Engineer: The target is an acylphosphatase from Lachnospiraceae: MNKKIRRRFCFKGHVQGVGFRYKTYYLAQKYNVTGWVQNEFDGSVTSEVQGDEVSVDLILQALFNDRYIRIDDMETKALPLEENERGFAMRN

The starting design is a 63-residue minibinder: DDEEREELARLIRLLRVFVERGGPRNIEQAIRLLRIIARRYGDVISPEELRRLGRMIERALRR

Modelled complex:
Amino acid sequence: MNKKIRRRFCFKGHVQGVGFRYKTYYLAQKYNVTGWVQNEFDGSVTSEVQGDEVSVDLILQALFNDRYIRIDDMETKALPLEENERGFAMRN
Amino acid sequence: DDEEREELARLIRLLRVFVERGGPRNIEQAIRLLRIIARRYGDVISPEELRRLGRMIERALRR
Repeated sequence: MNKKIRRRFCFKGHVQGVGFRYKTYYLAQKYNVTGWVQNEFDGSVTSEVQGDEVSVDLILQALFNDRYIRIDDMETKALPLEENERGFAMRN
Repeated sequence: DDEEREELARLIRLLRVFVERGGPRNIEQAIRLLRIIARRYGDVISPEELRRLGRMIERALRR
């Protein structure tokens, strides 16, 4: 049985203007992950994702593997699960 | 702590995926991941473990 987790990621690099939020949203639908993704004014992208640990791994794998996204740094924070969260939102 | 070690393990798993796939683009991603590990988890990962990951990337680069 896969462990359900919630994580906040802050991605830095060439991460805005390259379809990052759209790809994350697509991957969230594909892997049944809930949460949100948001551009920040400093050029970083912040996301909270909640789902099976394997699904979170697969999302990160796909984001790092993207042709146009370049992730140079990633900060991660473990968060408590959000009960009854549904869907995945693209913010800003 | 346990949360930091879980996230370190996740990054190492990801790094290994790119090393196993091979090729210049995947090795570049593995190098970026190693830099993130060193920057964010340098006080959690031992220097020996960090060096081992570096050697793994170097071997893959020479293929």

How does it sit?

Analyst: Structures and outcomes here are all predictions, not measurements. The binder's first helix lays L14 and F18 against the target helix carrying F64, while R10 and R13 pair with target E53 and D57. Its second helix adds L33 and I36 around F64, and R32, R39 and R40 meet the target's acidic strand at D72, D73 and E75.

Engineer: Does L14→F/Y41→H bind better or worse than the start?

Analyst: Far worse, by prediction. F14 keeps leucine's target neighbours and adds D57, but the ring may fit poorly there. Binder loop position 41 also loses a faint contact with target T76.

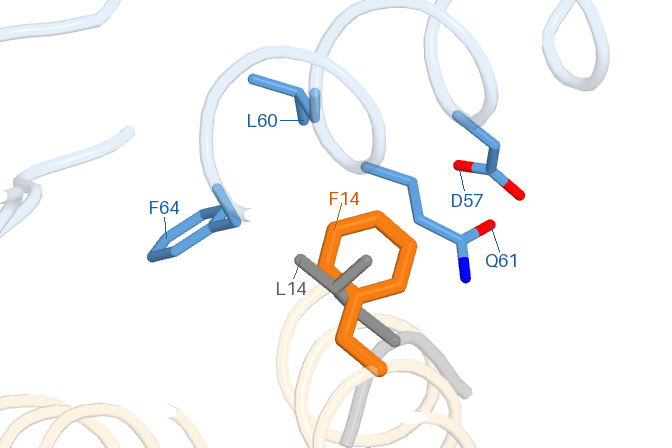
L14→F beside target D57, L60, Q61 and F64, with the old side chain gray, the new orange and target residues blue. These views use one predicted model apiece and draw its polar contacts as dashes; the text goes by what most predictions agree on, which may be fewer bonds.

Engineer: How would binding shift with R25→M/Q29→M?

Analyst: It would likely weaken sharply. R25 hydrogen-bonds to the target backbone at N65 and D66, which methionine's side chain cannot do, and Q29 grazes target F64. No reliable pose emerges to show new contacts.

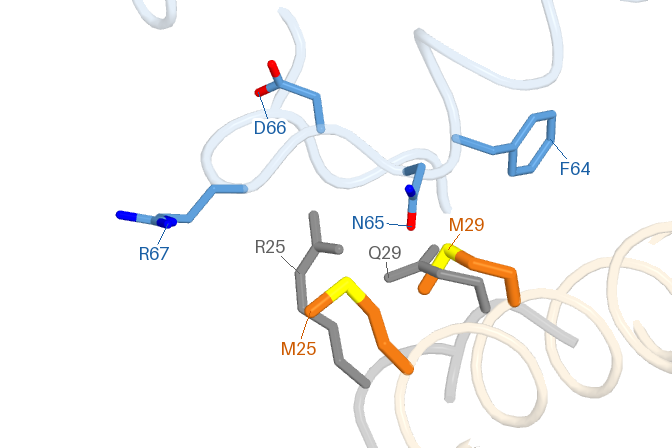
R25→M/Q29→M near target F64, N65, D66 and R67.

Engineer: Does E7→R/R25→E outperform the running best?

Analyst: No, it is predicted to underperform badly, with no dependable placement. Binder E7 pairs with target R7, so reversing its charge could cause repulsion. Glutamate at 25 cannot donate arginine's hydrogen bonds either.

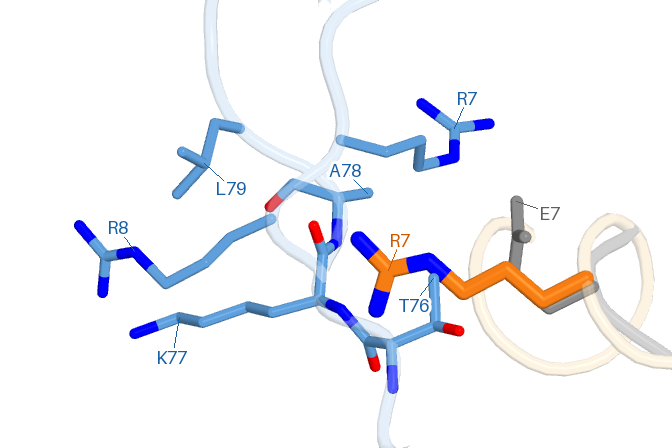
E7→R, overlaid on the earlier pose, near target R7, T76 and A78.

Engineer: I'm considering ordering R13→F/R39→K. Better or worse?

Analyst: Much worse, the prediction says. F13 forfeits salt bridges to target E53 and D57, plausibly the larger cost. K39 still pairs with target D73 but loses a hydrogen bond to the D72 backbone.

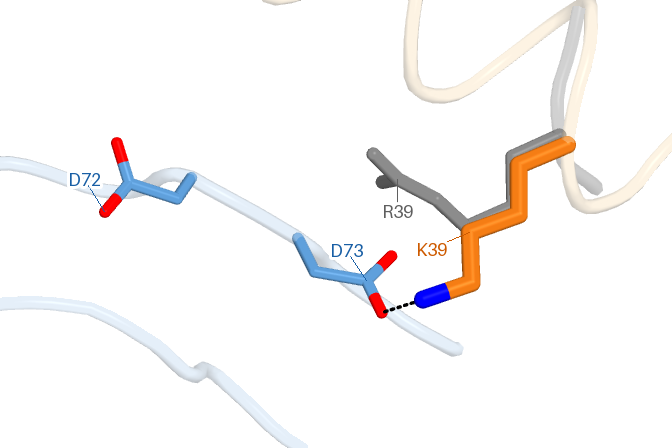
R39→K beside target D72 and D73.

Engineer: What would R10→V/F18→S do to binding?

Analyst: Probably weaken it greatly. Valine cannot pair with target E53 and D57, and little serine loses the ring's contact with target F64 and N65. Either loss could matter.

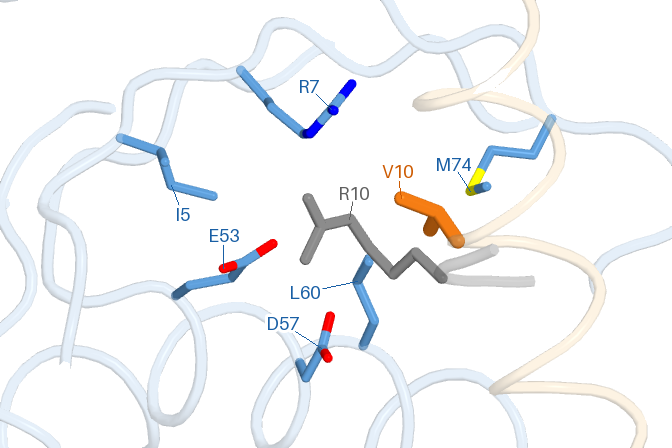
R10→V near target R7, E53, D57 and L60.

Engineer: Does R10→Q/R21→I beat the running best?

Analyst: No, predicted binding drops. Q10 trades salt bridges for hydrogen bonds to target R7 and D57, while I21 loses the hydrogen bond to target Q61. This candidate cannot separate their effects.

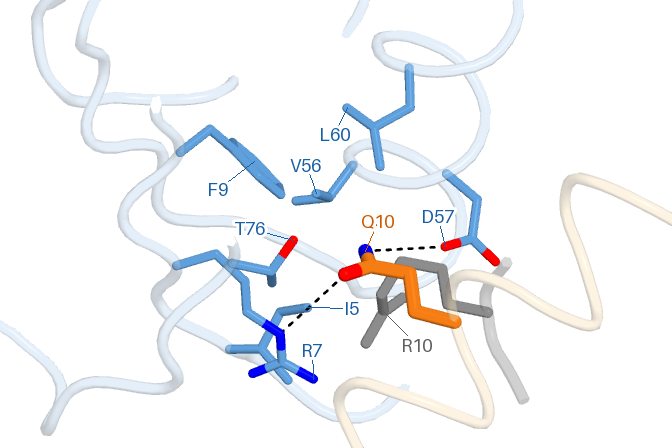
R10→Q near target R7, D57 and L60.

Engineer: Is R25→N/R40→N better or worse?

Analyst: Worse, as modelled. The shorter N25 no longer reaches the target backbone. N40 exchanges salt bridges with target D73 and E75 for hydrogen bonds to D73 and the M74 backbone.

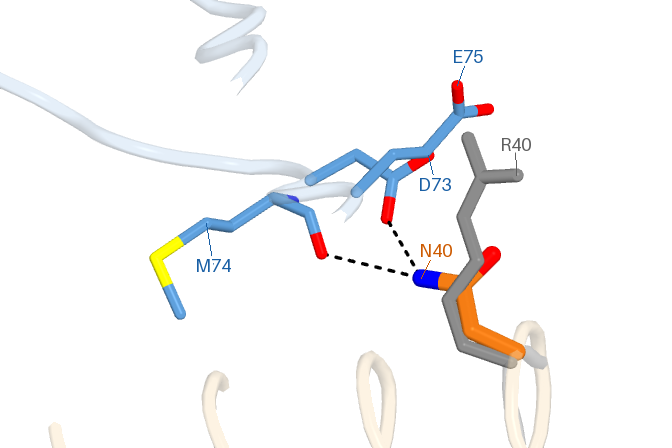
R40→N beside target D73, M74 and E75.

Engineer: How would binding respond to R25→Q/Q29→W?

Analyst: It would likely fall steeply. Removing R25 risks its bonds to the target backbone, and tryptophan may crowd target F64, but the pose is too uncertain to tell.

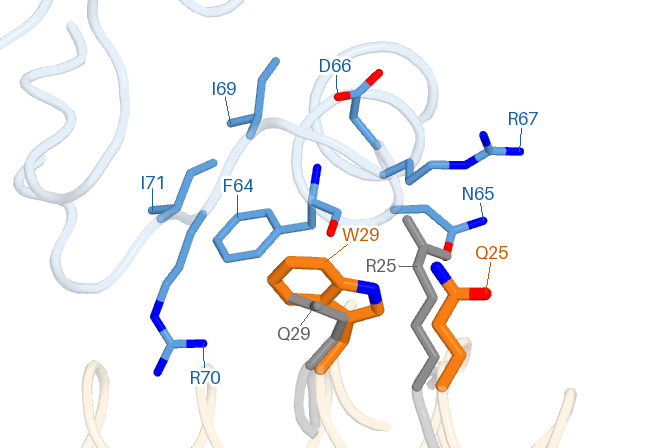
R25→Q/Q29→W near target F64, N65, D66 and R67.

Engineer: Is it fair to say L14→H/F18→Y outperforms the running best?

Analyst: No, it is predicted to fall far behind, without a trustworthy pose. Both original side chains rest on target F64, so added polarity probably suits that hydrophobic patch poorly.

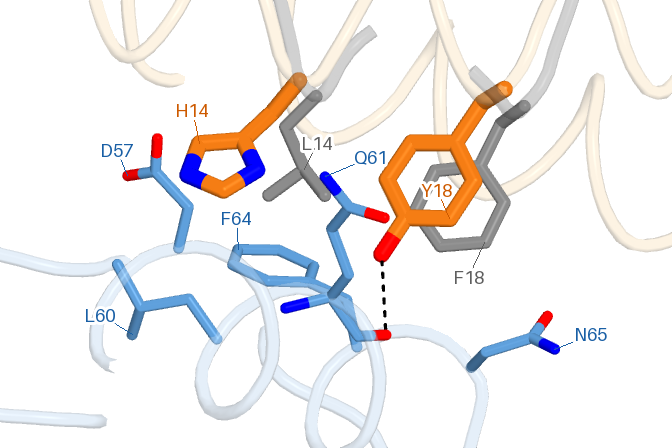
L14→H/F18→Y near target L60, Q61, F64 and N65.

Engineer: If I order Q29→N/R40→H, should I expect better or worse?

Analyst: Better; predicted binding improves, and both replacements carry forward. Where Q29 only grazes target F64, the shorter N29 sits against it and hydrogen-bonds to its backbone. H40 gives up salt bridges but hydrogen-bonds to target D73, stays against E75 and may ease repulsion from target K12. Either replacement could supply the gain.

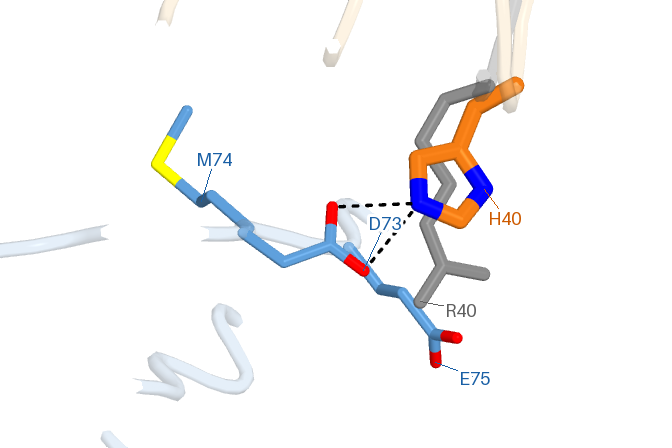
R40→H beside target D73, M74 and E75.

Engineer: How would F18→K/L33→A shift binding from this new running best?

Analyst: It would likely weaken greatly. K18 still touches target F64 and hydrogen-bonds to N65 and the Q61 backbone, while A33 loses touch with F64. Polar bonds apparently cannot replace the hydrophobic cover.

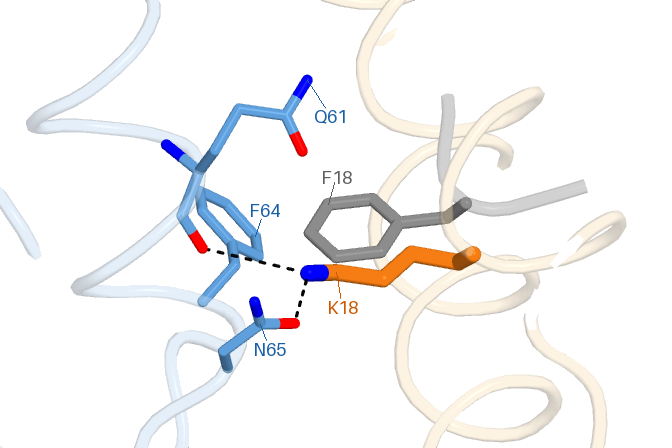
F18→K beside target Q61, F64 and N65.

Engineer: Does R21→Y/R39→E come out ahead?

Analyst: No, it is expected to underperform. Y21 loses the hydrogen bond to target Q61, and E39 turns a salt bridge with target D73 into likely repulsion.

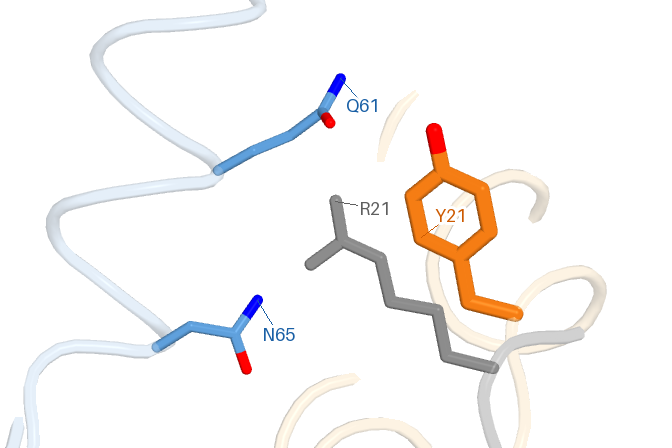
R21→Y near target Q61 and N65.

Engineer: Would E6→D/R10→H bind better or worse?

Analyst: Worse, by prediction. The shorter D6 keeps its salt bridge to target K3 but loses target R7. H10 lies against target V56 and L60 and hydrogen-bonds to D57, without arginine's salt bridges.

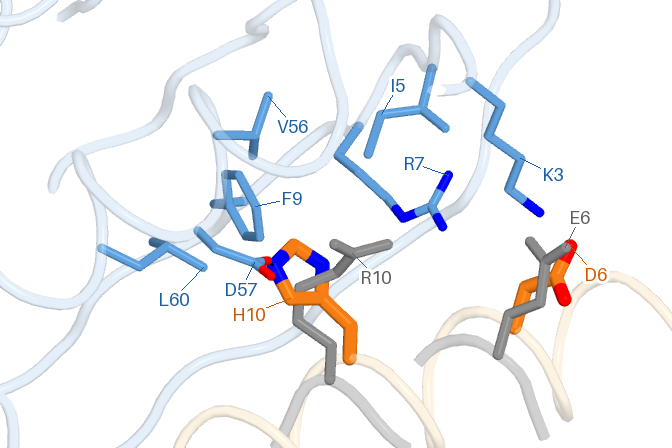
E6→D/R10→H near target K3, R7, V56, D57 and L60.

Engineer: What shift would R10→Y/N29→L bring?

Analyst: Probably a large drop. Y10 leans on target R7, F9 and L60 but abandons D57. L29 still touches target F64 but cannot bond to its backbone. Packing alone seems insufficient at one or both positions.

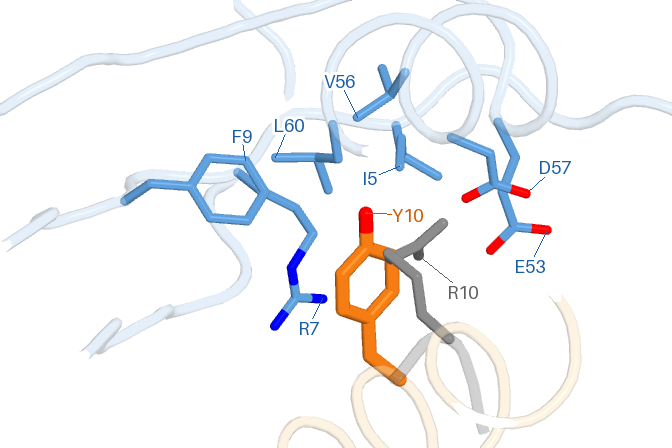
R10→Y near target R7, F9, D57 and L60.

Engineer: Does R32→F/Y41→T outperform the running best?

Analyst: No, its computed binding is far weaker. F32 spreads over target F64 and I71 through M74 but sacrifices the D72 salt bridge, and T41 loses tyrosine's light touch on target T76. More contact need not mean a better fit.

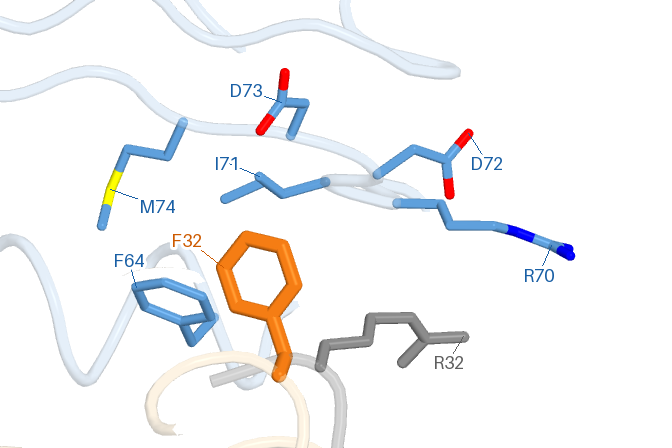
R32→F near target F64, R70, D72 and M74.

Engineer: Is R25→Y/R32→V a better or worse candidate to order?

Analyst: Worse, as predicted. R25 only brushes target N65 in the running best, and Y25 restores bonds to the N65 and D66 backbone. However, V32 cannot form a salt bridge with target D72, which may outweigh that.

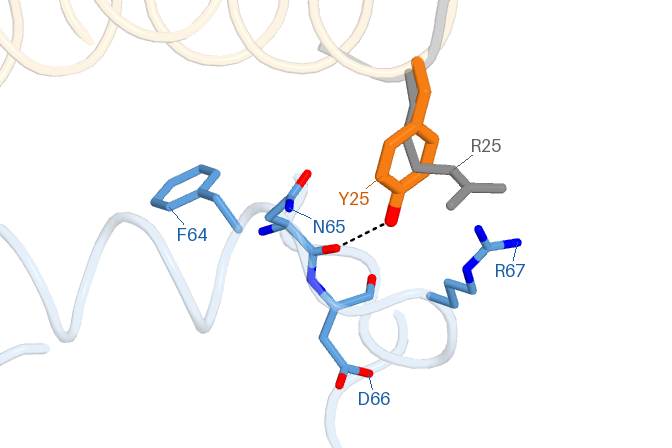
R25→Y near target N65, D66 and R67.

Engineer: How would binding change with R10→Q/L11→V?

Analyst: It would probably strengthen, and both replacements are kept. Q10 removes a positive charge beside target R7 and hydrogen-bonds to both R7 and D57, while binder E7 moves toward target K77 and A78. V11, like leucine, only skims target M74. Q10 makes the same bonds in the weaker R10→Q/R21→I candidate, so the accompanying replacements seem to matter.

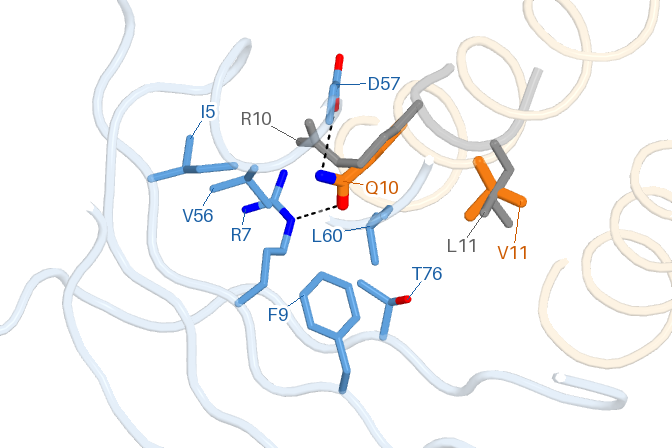
R10→Q/L11→V near target R7, D57, L60 and T76.

Engineer: Does R21→I/R39→K improve on that?

Analyst: No, predicted performance is on par, so the running best stays. I21 loses the bond to target Q61, while K39 preserves the salt bridge to target D73. Both seem tolerable here, and the contacts leave I21's poorer earlier showing with Q10 unexplained.

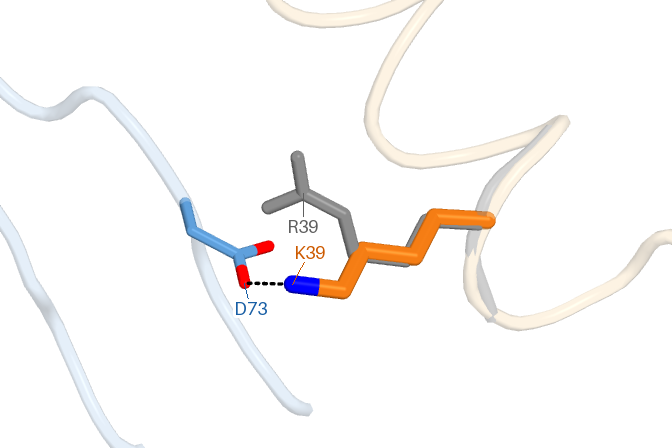
R39→K beside target D73.

Engineer: Is R16→E/M56→L better or worse?

Analyst: Neither; modelled binding is about the same, and the pair is not adopted. These positions, on the binder's first and third helices, make no lasting target contact before or after.

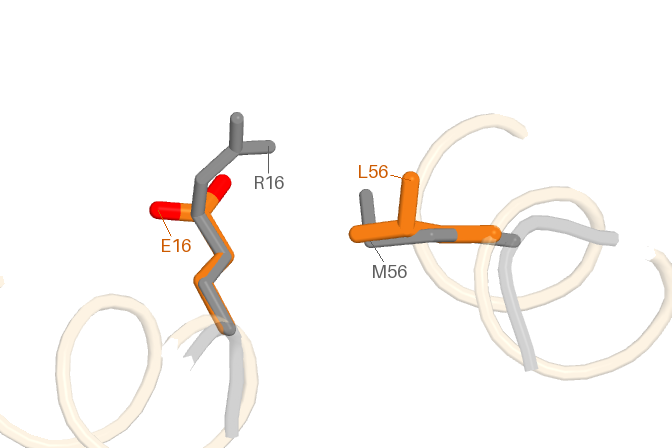
R16→E/M56→L, with no target residue close enough to draw.

Engineer: Which design is best overall?

Analyst: The one carrying R10→Q/L11→V/Q29→N/R40→H, predicted to bind far better than the start, with a confidently modelled interface: DDEEREELAQVIRLLRVFVERGGPRNIENAIRLLRIIARHYGDVISPEELRRLGRMIERALRR

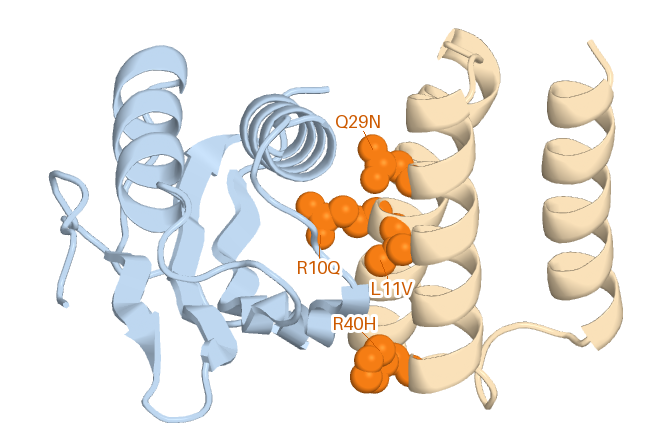
The final complex, with the target pale blue, the binder pale orange and side chains changed from the start as orange spheres.

Engineer: What does this target want from a binder?

Analyst: The predictions favor a hydrophobic centre, with binder L14, F18, L33 and I36 around target F64. Beside it they favor hydrogen-bonding side chains: Q10 between target R7 and D57, accompanied by binder V11; N29 at the target's F64 backbone; and H40 at target D73. Positive charges suit binder position 13, facing target E53 and D57, position 32, facing D72, and position 39, facing D73.

They argue against polar or ill-fitting side chains in the centre, losing those salt bridges, or placing an acid opposite target D73. Every candidate replacing binder R25 or Y41 also fares worse. Because the replacements all come in pairs, each single-position preference remains an inference.